# Reading the interface between a nanobody and a RelE/ParE family toxin

The target, a type II toxin-antitoxin system RelE/ParE family toxin from Alphaproteobacteria: MPHRVIYQPKAEDDLQKIITYIIERSGSAETAYQYVDRIKVFCDSFVTFPRRGTKRDDLRPGLRITNFERRVTIAFTVVNEIIFIARIFYAGRDVDRYFYEPLNDSEHDG

The starting nanobody: QVQLVESGGGLVQPGRSLRLSCAASGYLFFIKEFAWYRQAPGKQRELVASITSSGNTNYADSVKGRFTISRDNGKNTVYLQMNSLKPEDTAVYYCNVNLGRYWGQGTQVTVSS

In silico complex, binder last:
Amino acid sequence: MPHRVIYQPKAEDDLQKIITYIIERSGSAETAYQYVDRIKVFCDSFVTFPRRGTKRDDLRPGLRITNFERRVTIAFTVVNEIIFIARIFYAGRDVDRYFYEPLNDSEHDG
Amino acid sequence: QVQLVESGGGLVQPGRSLRLSCAASGYLFFIKEFAWYRQAPGKQRELVASITSSGNTNYADSVKGRFTISRDNGKNTVYLQMNSLKPEDTAVYYCNVNLGRYWGQGTQVTVSS
């Protein structure tokens, strides 16, 4: 049973982009960071429910995709009892586009 | 990118305590997992303690009950409280983030009579 959630570098970049986007649209850093905190709480729940979402082995072996509040798509894997958050997409309809294009090292640390 | 700066090491007698700090720079401290590793001369680097973004901790058997890892998200800092220090705890202690490649420079802990 997984006990840890690790955000991969691209997922951290994705979160920073979400923060920037929300600040630009709302004018509020507080709103942006509160929203990202809710995303974090949702991802923490994957420890309890690691088999949630839809398997997308067609995109990457072991990949699962789930949605947070319809606007956010979270791509993650479970490896050796660790949940790795691979990507976090705002406006989730673009997921397949990002995974079908050649990715330049989305699975590697840094 | 993340920069990690360890501090708090020193020379102490057996049975004494030290508190190590790891100051982390960069964004999104609150989502990161941190760990303390140590490396004694001629030995491989080993995990000492880890703390998840939600605050769950894990410890090497050799330090359970003596060491406590903690984090302060307000100060972007991770701590290692080391009690009841033993000569075998002598090592350079390193902070690491997200099981990743980012390491601090290390801080020396020497436990000696």

The site spans a target strand carrying R4, I6 and Y7, the helical stretch from P9 to I19, and a helical face bearing Y33, V36, K40 and D44. Numbering is sequential along each chain, not by an antibody scheme.

All structures and outcomes here come from computation and interface scoring, with no experiment behind them. Each round mutates the working design, the best so far, and is compared with it.

## Round 1: G100->K

Problem: What happens when a glycine in the binder's CDR3 becomes lysine?

Solution: Predicted affinity falls. G100 has no stable contact with the target, and the variant cannot be placed reliably, so contacts do not explain the loss. The loop may need glycine's flexibility.

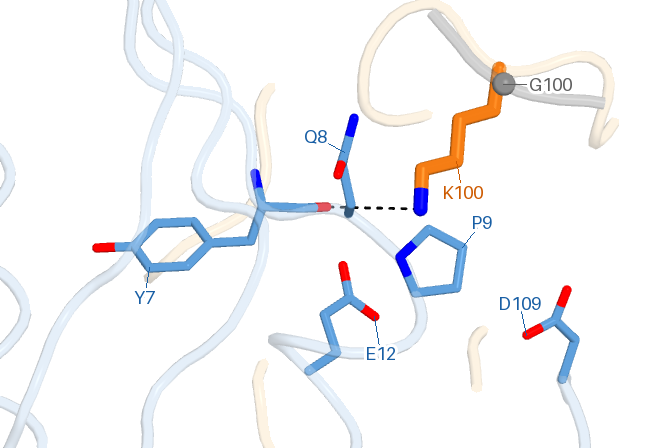
G100->K near target Y7, P9 and E12, with the old side chain gray, the new one orange and target residues blue, as in all close-ups. The close-ups each come from a single predicted structure, whose polar contacts are dashed; only those that persist from model to model count as bonds in the text.

## Round 2: L99->K

Problem: Can lysine replace the neighboring CDR3 leucine?

Solution: The variant is far inferior by the score. L99 rests against target R4 and I6, whereas the lysine version has no dependable binding position. A positive charge probably suits neither the arginine nor the nonpolar isoleucine.

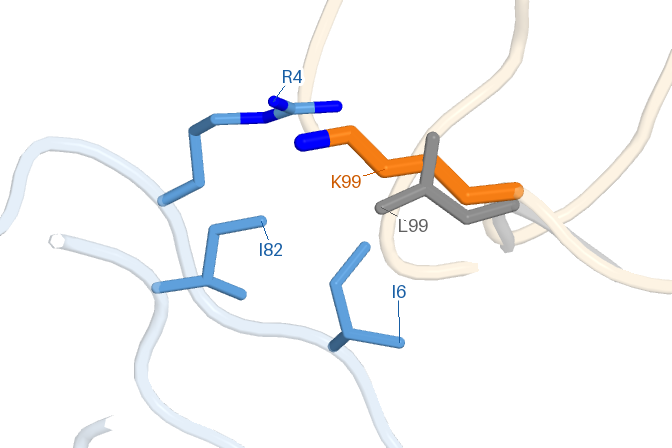
L99->K, overlaid on the earlier pose, with target R4, I6 and I82.

## Round 3: I31->E

Problem: How does glutamate fare in place of this CDR1 isoleucine?

Solution: Predicted affinity falls sharply. I31 nestles against target Y7, E12 and K40, and without it the model is unsure where the binder sits. Glutamate might pair with K40, but it likely costs nonpolar packing and repels E12.

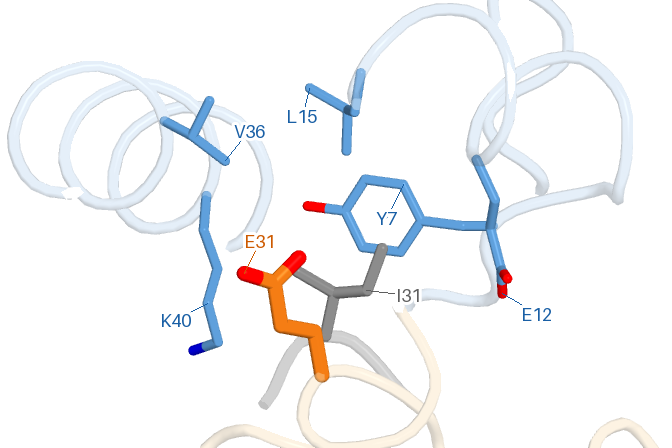
I31->E, overlaid on the earlier pose, with target Y7, E12 and K40.

## Round 4: S54->K

Problem: What does lysine do in place of a CDR2 serine?

Solution: By the score, it is much inferior. S54 only grazes target K40 and D44, and the variant finds no convincing pose. Crowding, or repulsion from K40, may outweigh any attraction to D44.

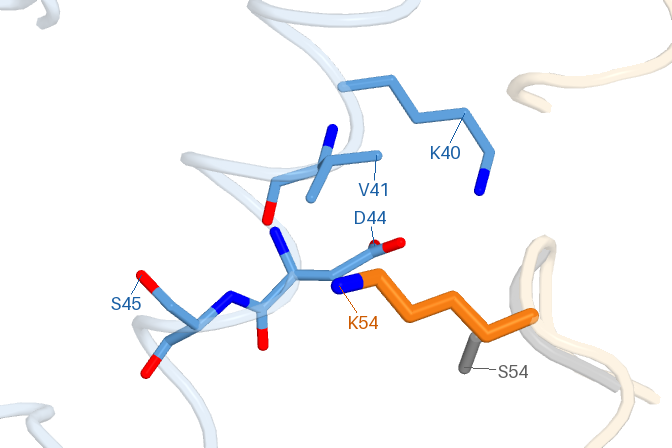
S54->K, overlaid on the earlier pose, with target K40 and D44.

## Round 5: F30->Y

Problem: What follows from adding a hydroxyl to this CDR1 ring?

Solution: There is a large fall in predicted affinity. F30 lies against target V36 and K40, while the tyrosine variant's placement is uncertain. A surface of valine and lysine's carbon chain may offer the hydroxyl neither room nor a partner.

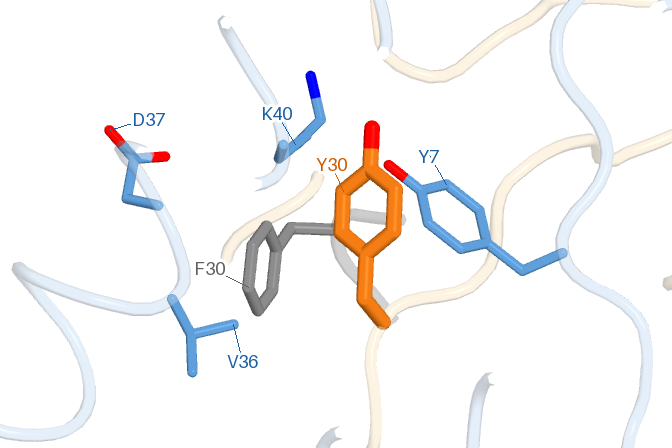
F30->Y, overlaid on the earlier pose, with target V36, D37 and K40.

## Round 6: S54->G

Problem: What if the same CDR2 serine loses its side chain?

Solution: This is inferior by the score, though less so than lysine. The light touch on target K40 and D44 gives way to an unreliable pose. Since both larger and smaller residues lose, a small polar group may fit best.

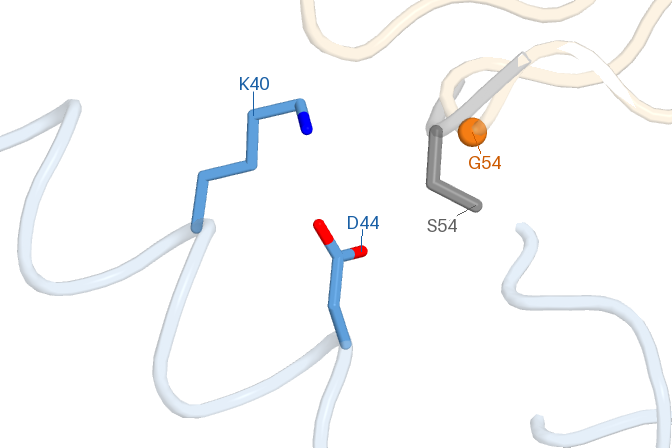
S54->G with target K40 and D44.

## Round 7: N56->D/L99->V

Problem: How does an acid in CDR2 combine with a shorter hydrophobic residue in CDR3?

Solution: Predicted affinity falls. Binder N56 has no lasting target contact, L99 covers target R4 and I6, and the double mutant has no trustworthy placement. Valine may not reach the strand, but the two effects cannot be separated.

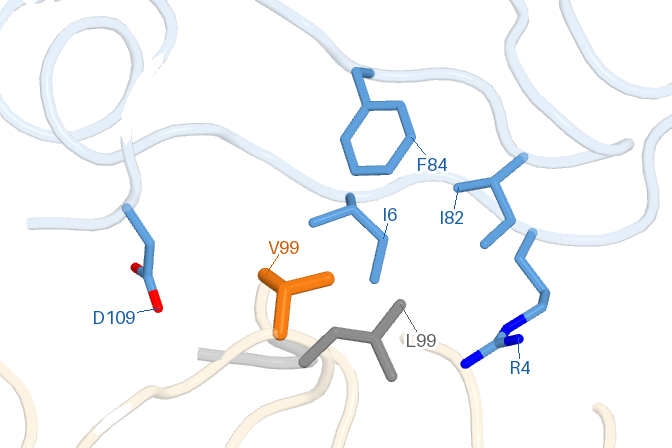
L99->V, overlaid on the earlier pose, with target R4, I6 and I82.

## Round 8: K32->Y

Problem: What comes of exchanging a CDR1 lysine for tyrosine?

Solution: Predicted affinity rises, and the working design takes on K32->Y. The lysine's salt bridge to target E12 is replaced by a hydrogen bond and packing against the same residue. Binder Y102 also gains both kinds of contact with E12, while binder N98 loses its hydrogen bond there. Binder I31 trades E12 for target L15. Surrounding this glutamate with rings and hydroxyls seems to be worth more than the charge pair.

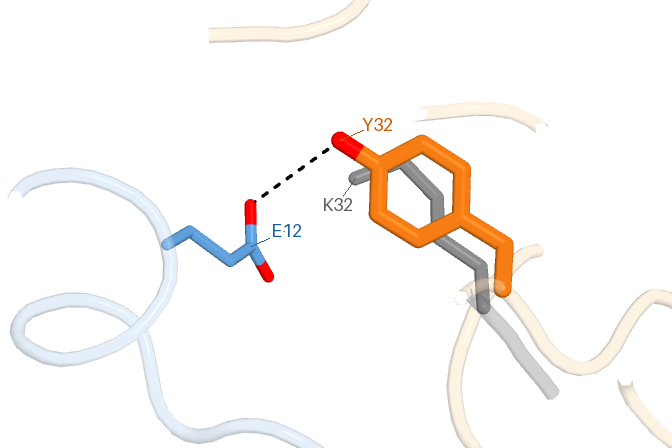
K32->Y with target E12.

## Round 9: Y27->N

Problem: How does a smaller polar residue compare with this CDR1 tyrosine?

Solution: The variant is superior by the score, so Y27->N is carried forward. Y27 only brushes target Q16 and Y33, but N27 hydrogen-bonds to both and sits against the Y33 ring. An amide can both donate and accept hydrogen bonds, which probably suits this pair. Elsewhere, binder Y102 stops packing against target E12.

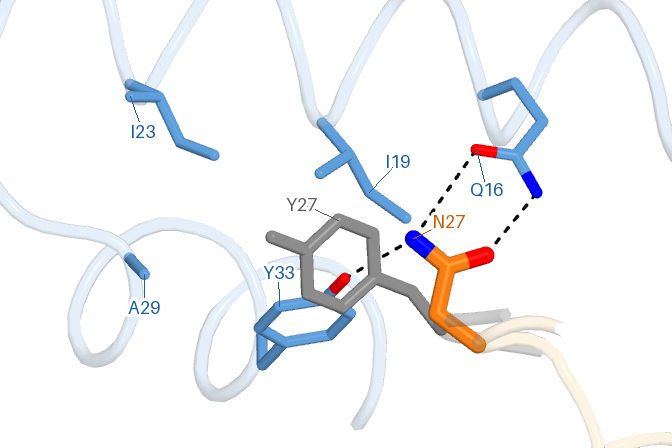
Y27->N with target Q16 and Y33.

## Round 10: N58->Q/N98->L

Problem: What happens when a CDR2 asparagine lengthens and a CDR3 asparagine turns nonpolar?

Solution: Predicted affinity falls steeply. Binder position 58 makes no consistent contact in either form. N98 packs against target I6 and hydrogen-bonds to the backbone of Y7, whereas L98 merely skims R4 and I6. Binder E33 also loses target I6, though F30 gains target D37. The missing backbone bond is a plausible cause, but neither mutation is tested alone.

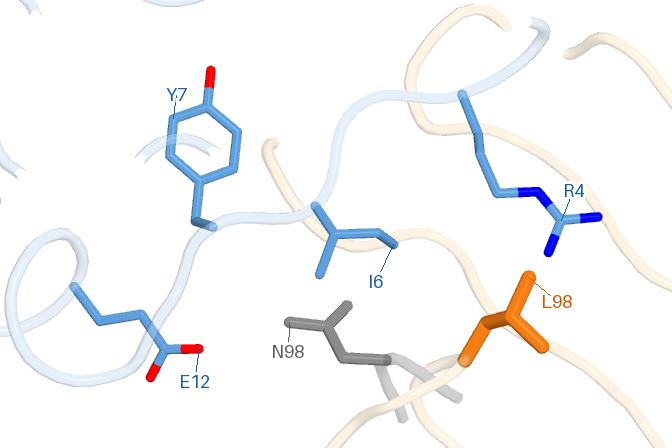
N98->L with target R4, I6 and Y7.

## Round 11: F30->M/Y32->N

Problem: Can methionine and asparagine stand in for two CDR1 rings?

Solution: The pair proves far inferior by the score. F30 lies on target V36 and K40, and Y32 bonds to and covers target E12. With both replaced, no clear pose emerges. Lost aromatic surface may be responsible, at either position or both.

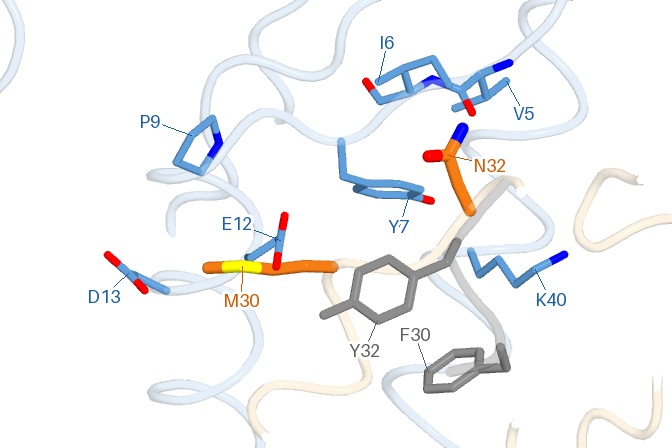
F30->M/Y32->N, overlaid on the earlier pose, with target Y7, E12 and K40.

## Round 12: I31->L/R101->A

Problem: What results from leucine in CDR1 together with alanine in CDR3?

Solution: Predicted affinity is essentially unchanged, and the working design stays as it is. L31 keeps isoleucine's contacts with target Y7 and K40 but loses L15. A101 gives up arginine's contact with target P9. Both mutations appear tolerable, unless their effects cancel.

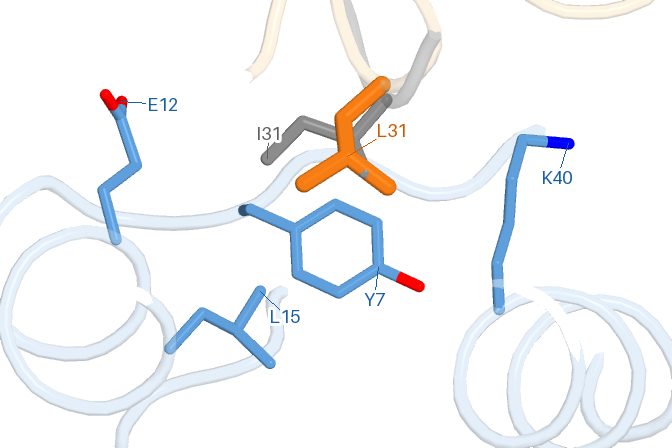
I31->L with target Y7, L15 and K40.

## Round 13: L28->M/Y102->W

Problem: How do methionine in CDR1 and tryptophan in CDR3 fare together?

Solution: Predicted affinity rises greatly, and both mutations join the working design. M28 keeps leucine's packing against target E12 and Q16 and adds L15, perhaps because its flexible chain follows the helix more closely. W102 loses tyrosine's hydrogen bond to E12 and hardly meets that residue. Binder I31 trades target K40 for E12, and binder T52 gains target R4. Better overall packing is a reasonable inference, but the credit belongs to the pair.

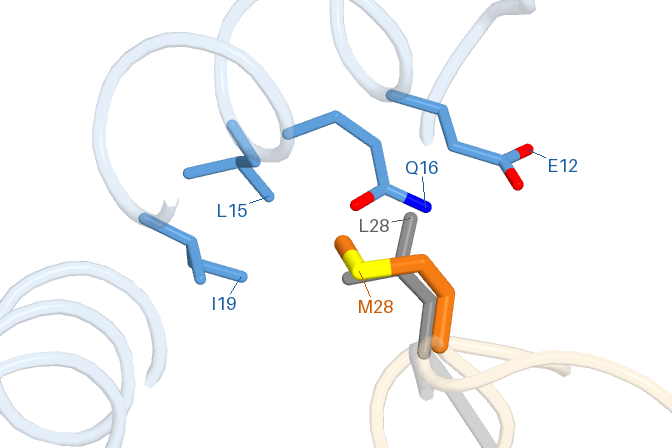
L28->M with target E12, L15 and Q16.

## Round 14: I31->T

Problem: Can threonine, branched like isoleucine, take its place in CDR1?

Solution: The score ranks it as greatly inferior. I31 now lies against target Y7, E12 and L15, and the threonine variant cannot be positioned with confidence. Together with the glutamate and leucine results, this suggests a need for a sizeable nonpolar side chain.

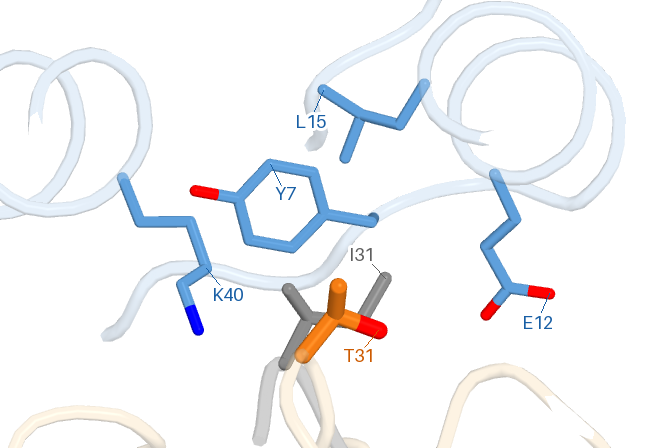
I31->T with target Y7, E12 and L15.

## Round 15: N27->F

Problem: What does phenylalanine do at this CDR1 position?

Solution: Predicted affinity falls a long way. Phenylalanine's side chain cannot reproduce N27's hydrogen bonds to target Q16 and Y33, and the pose becomes doubtful. Tyrosine also trails asparagine here, so a compact polar group seems preferable to a ring.

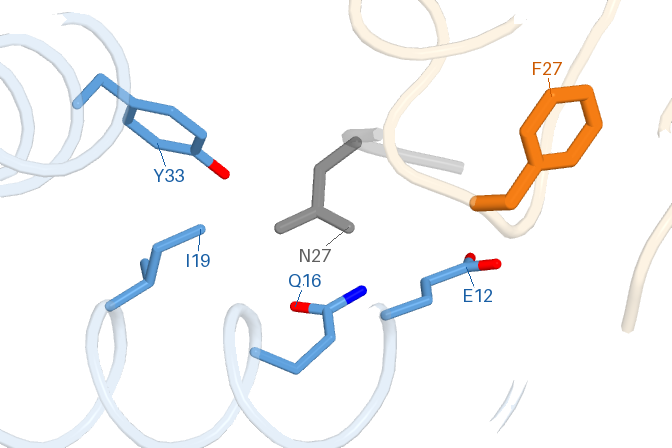
N27->F, overlaid on the earlier pose, with target Q16 and Y33.

## Round 16: Y32->H

Problem: How does histidine compare with tyrosine in CDR1?

Solution: Histidine is far inferior by the score. Y32 both hydrogen-bonds to and packs against target E12, while the variant lacks a credible pose. Tyrosine and the original lysine both reach E12, and the shorter histidine may not.

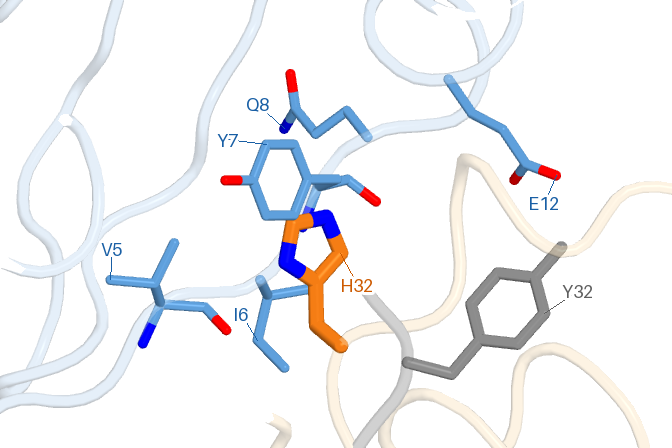
Y32->H, overlaid on the earlier pose, with target Y7 and E12.

## Round 17: T52->Y

Problem: What happens when a CDR2 threonine grows into tyrosine?

Solution: The fall in predicted affinity is large. T52 sits against target R4, and the variant has no secure placement. Tyrosine often stacks well with arginine, but here it may crowd R4 and disturb its salt bridge with binder E33.

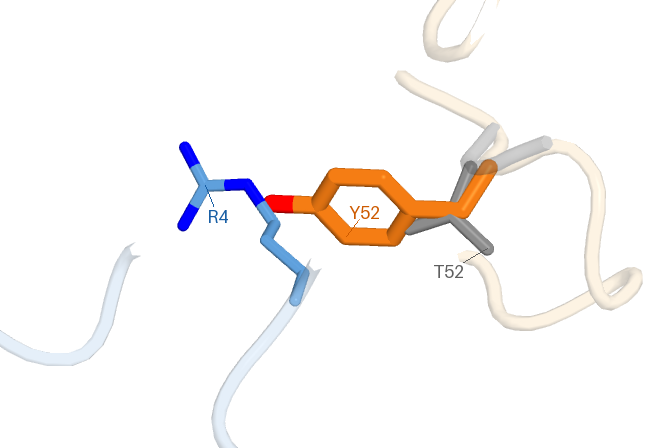
T52->Y, overlaid on the earlier pose, with target R4.

## The final design

The best design overall comes from round 13 and carries Y27->N/L28->M/K32->Y/Y102->W. It is far superior to the start by the score, and its interface is predicted with confidence.

Its sequence: QVQLVESGGGLVQPGRSLRLSCAASGNMFFIYEFAWYRQAPGKQRELVASITSSGNTNYADSVKGRFTISRDNGKNTVYLQMNSLKPEDTAVYYCNVNLGRWWGQGTQVTVSS

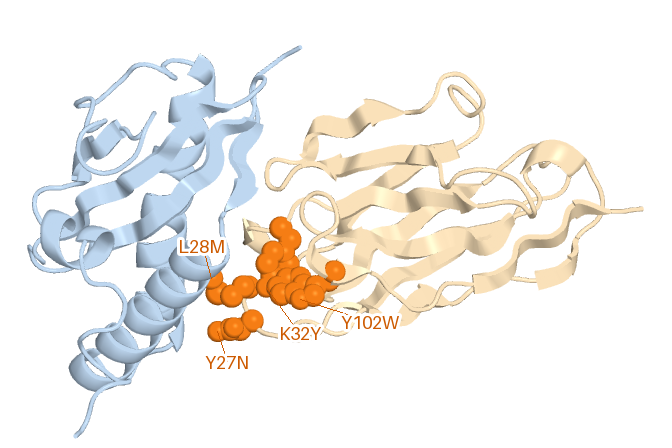
The final complex, with the target pale blue, the binder pale orange and the side chains that differ from the start as orange spheres.

## What this target wants from a binder

The predictions favor an interface carried mainly by CDR1. A compact amide at binder position 27 bonds to target Q16 and Y33. Methionine at 28, introduced together with W102, lies along target E12, L15 and Q16. Phenylalanine at 30 covers target Y33, V36 and K40, and a large aliphatic residue at 31 meets target Y7, E12 and L15. Tyrosine is preferred at 32, where it bonds to and packs against target E12. Binder E33, never varied, forms a salt bridge with target R4.

In support, the models favor small residues in CDR2, with T52 against target R4 and S54 hydrogen-bonded to target D44. In CDR3 they favor keeping N98 against target I6, along with L99 and G100. Binder R101 ends up touching target P9 and forming a salt bridge with E12, though an earlier design tolerates its loss alongside I31->L.

The predictions argue against lysine at binder positions 54, 99 and 100, glycine at 54, polar or charged residues at 31, rings at 27 or 52, a hydroxyl on the ring at 30, and histidine at 32.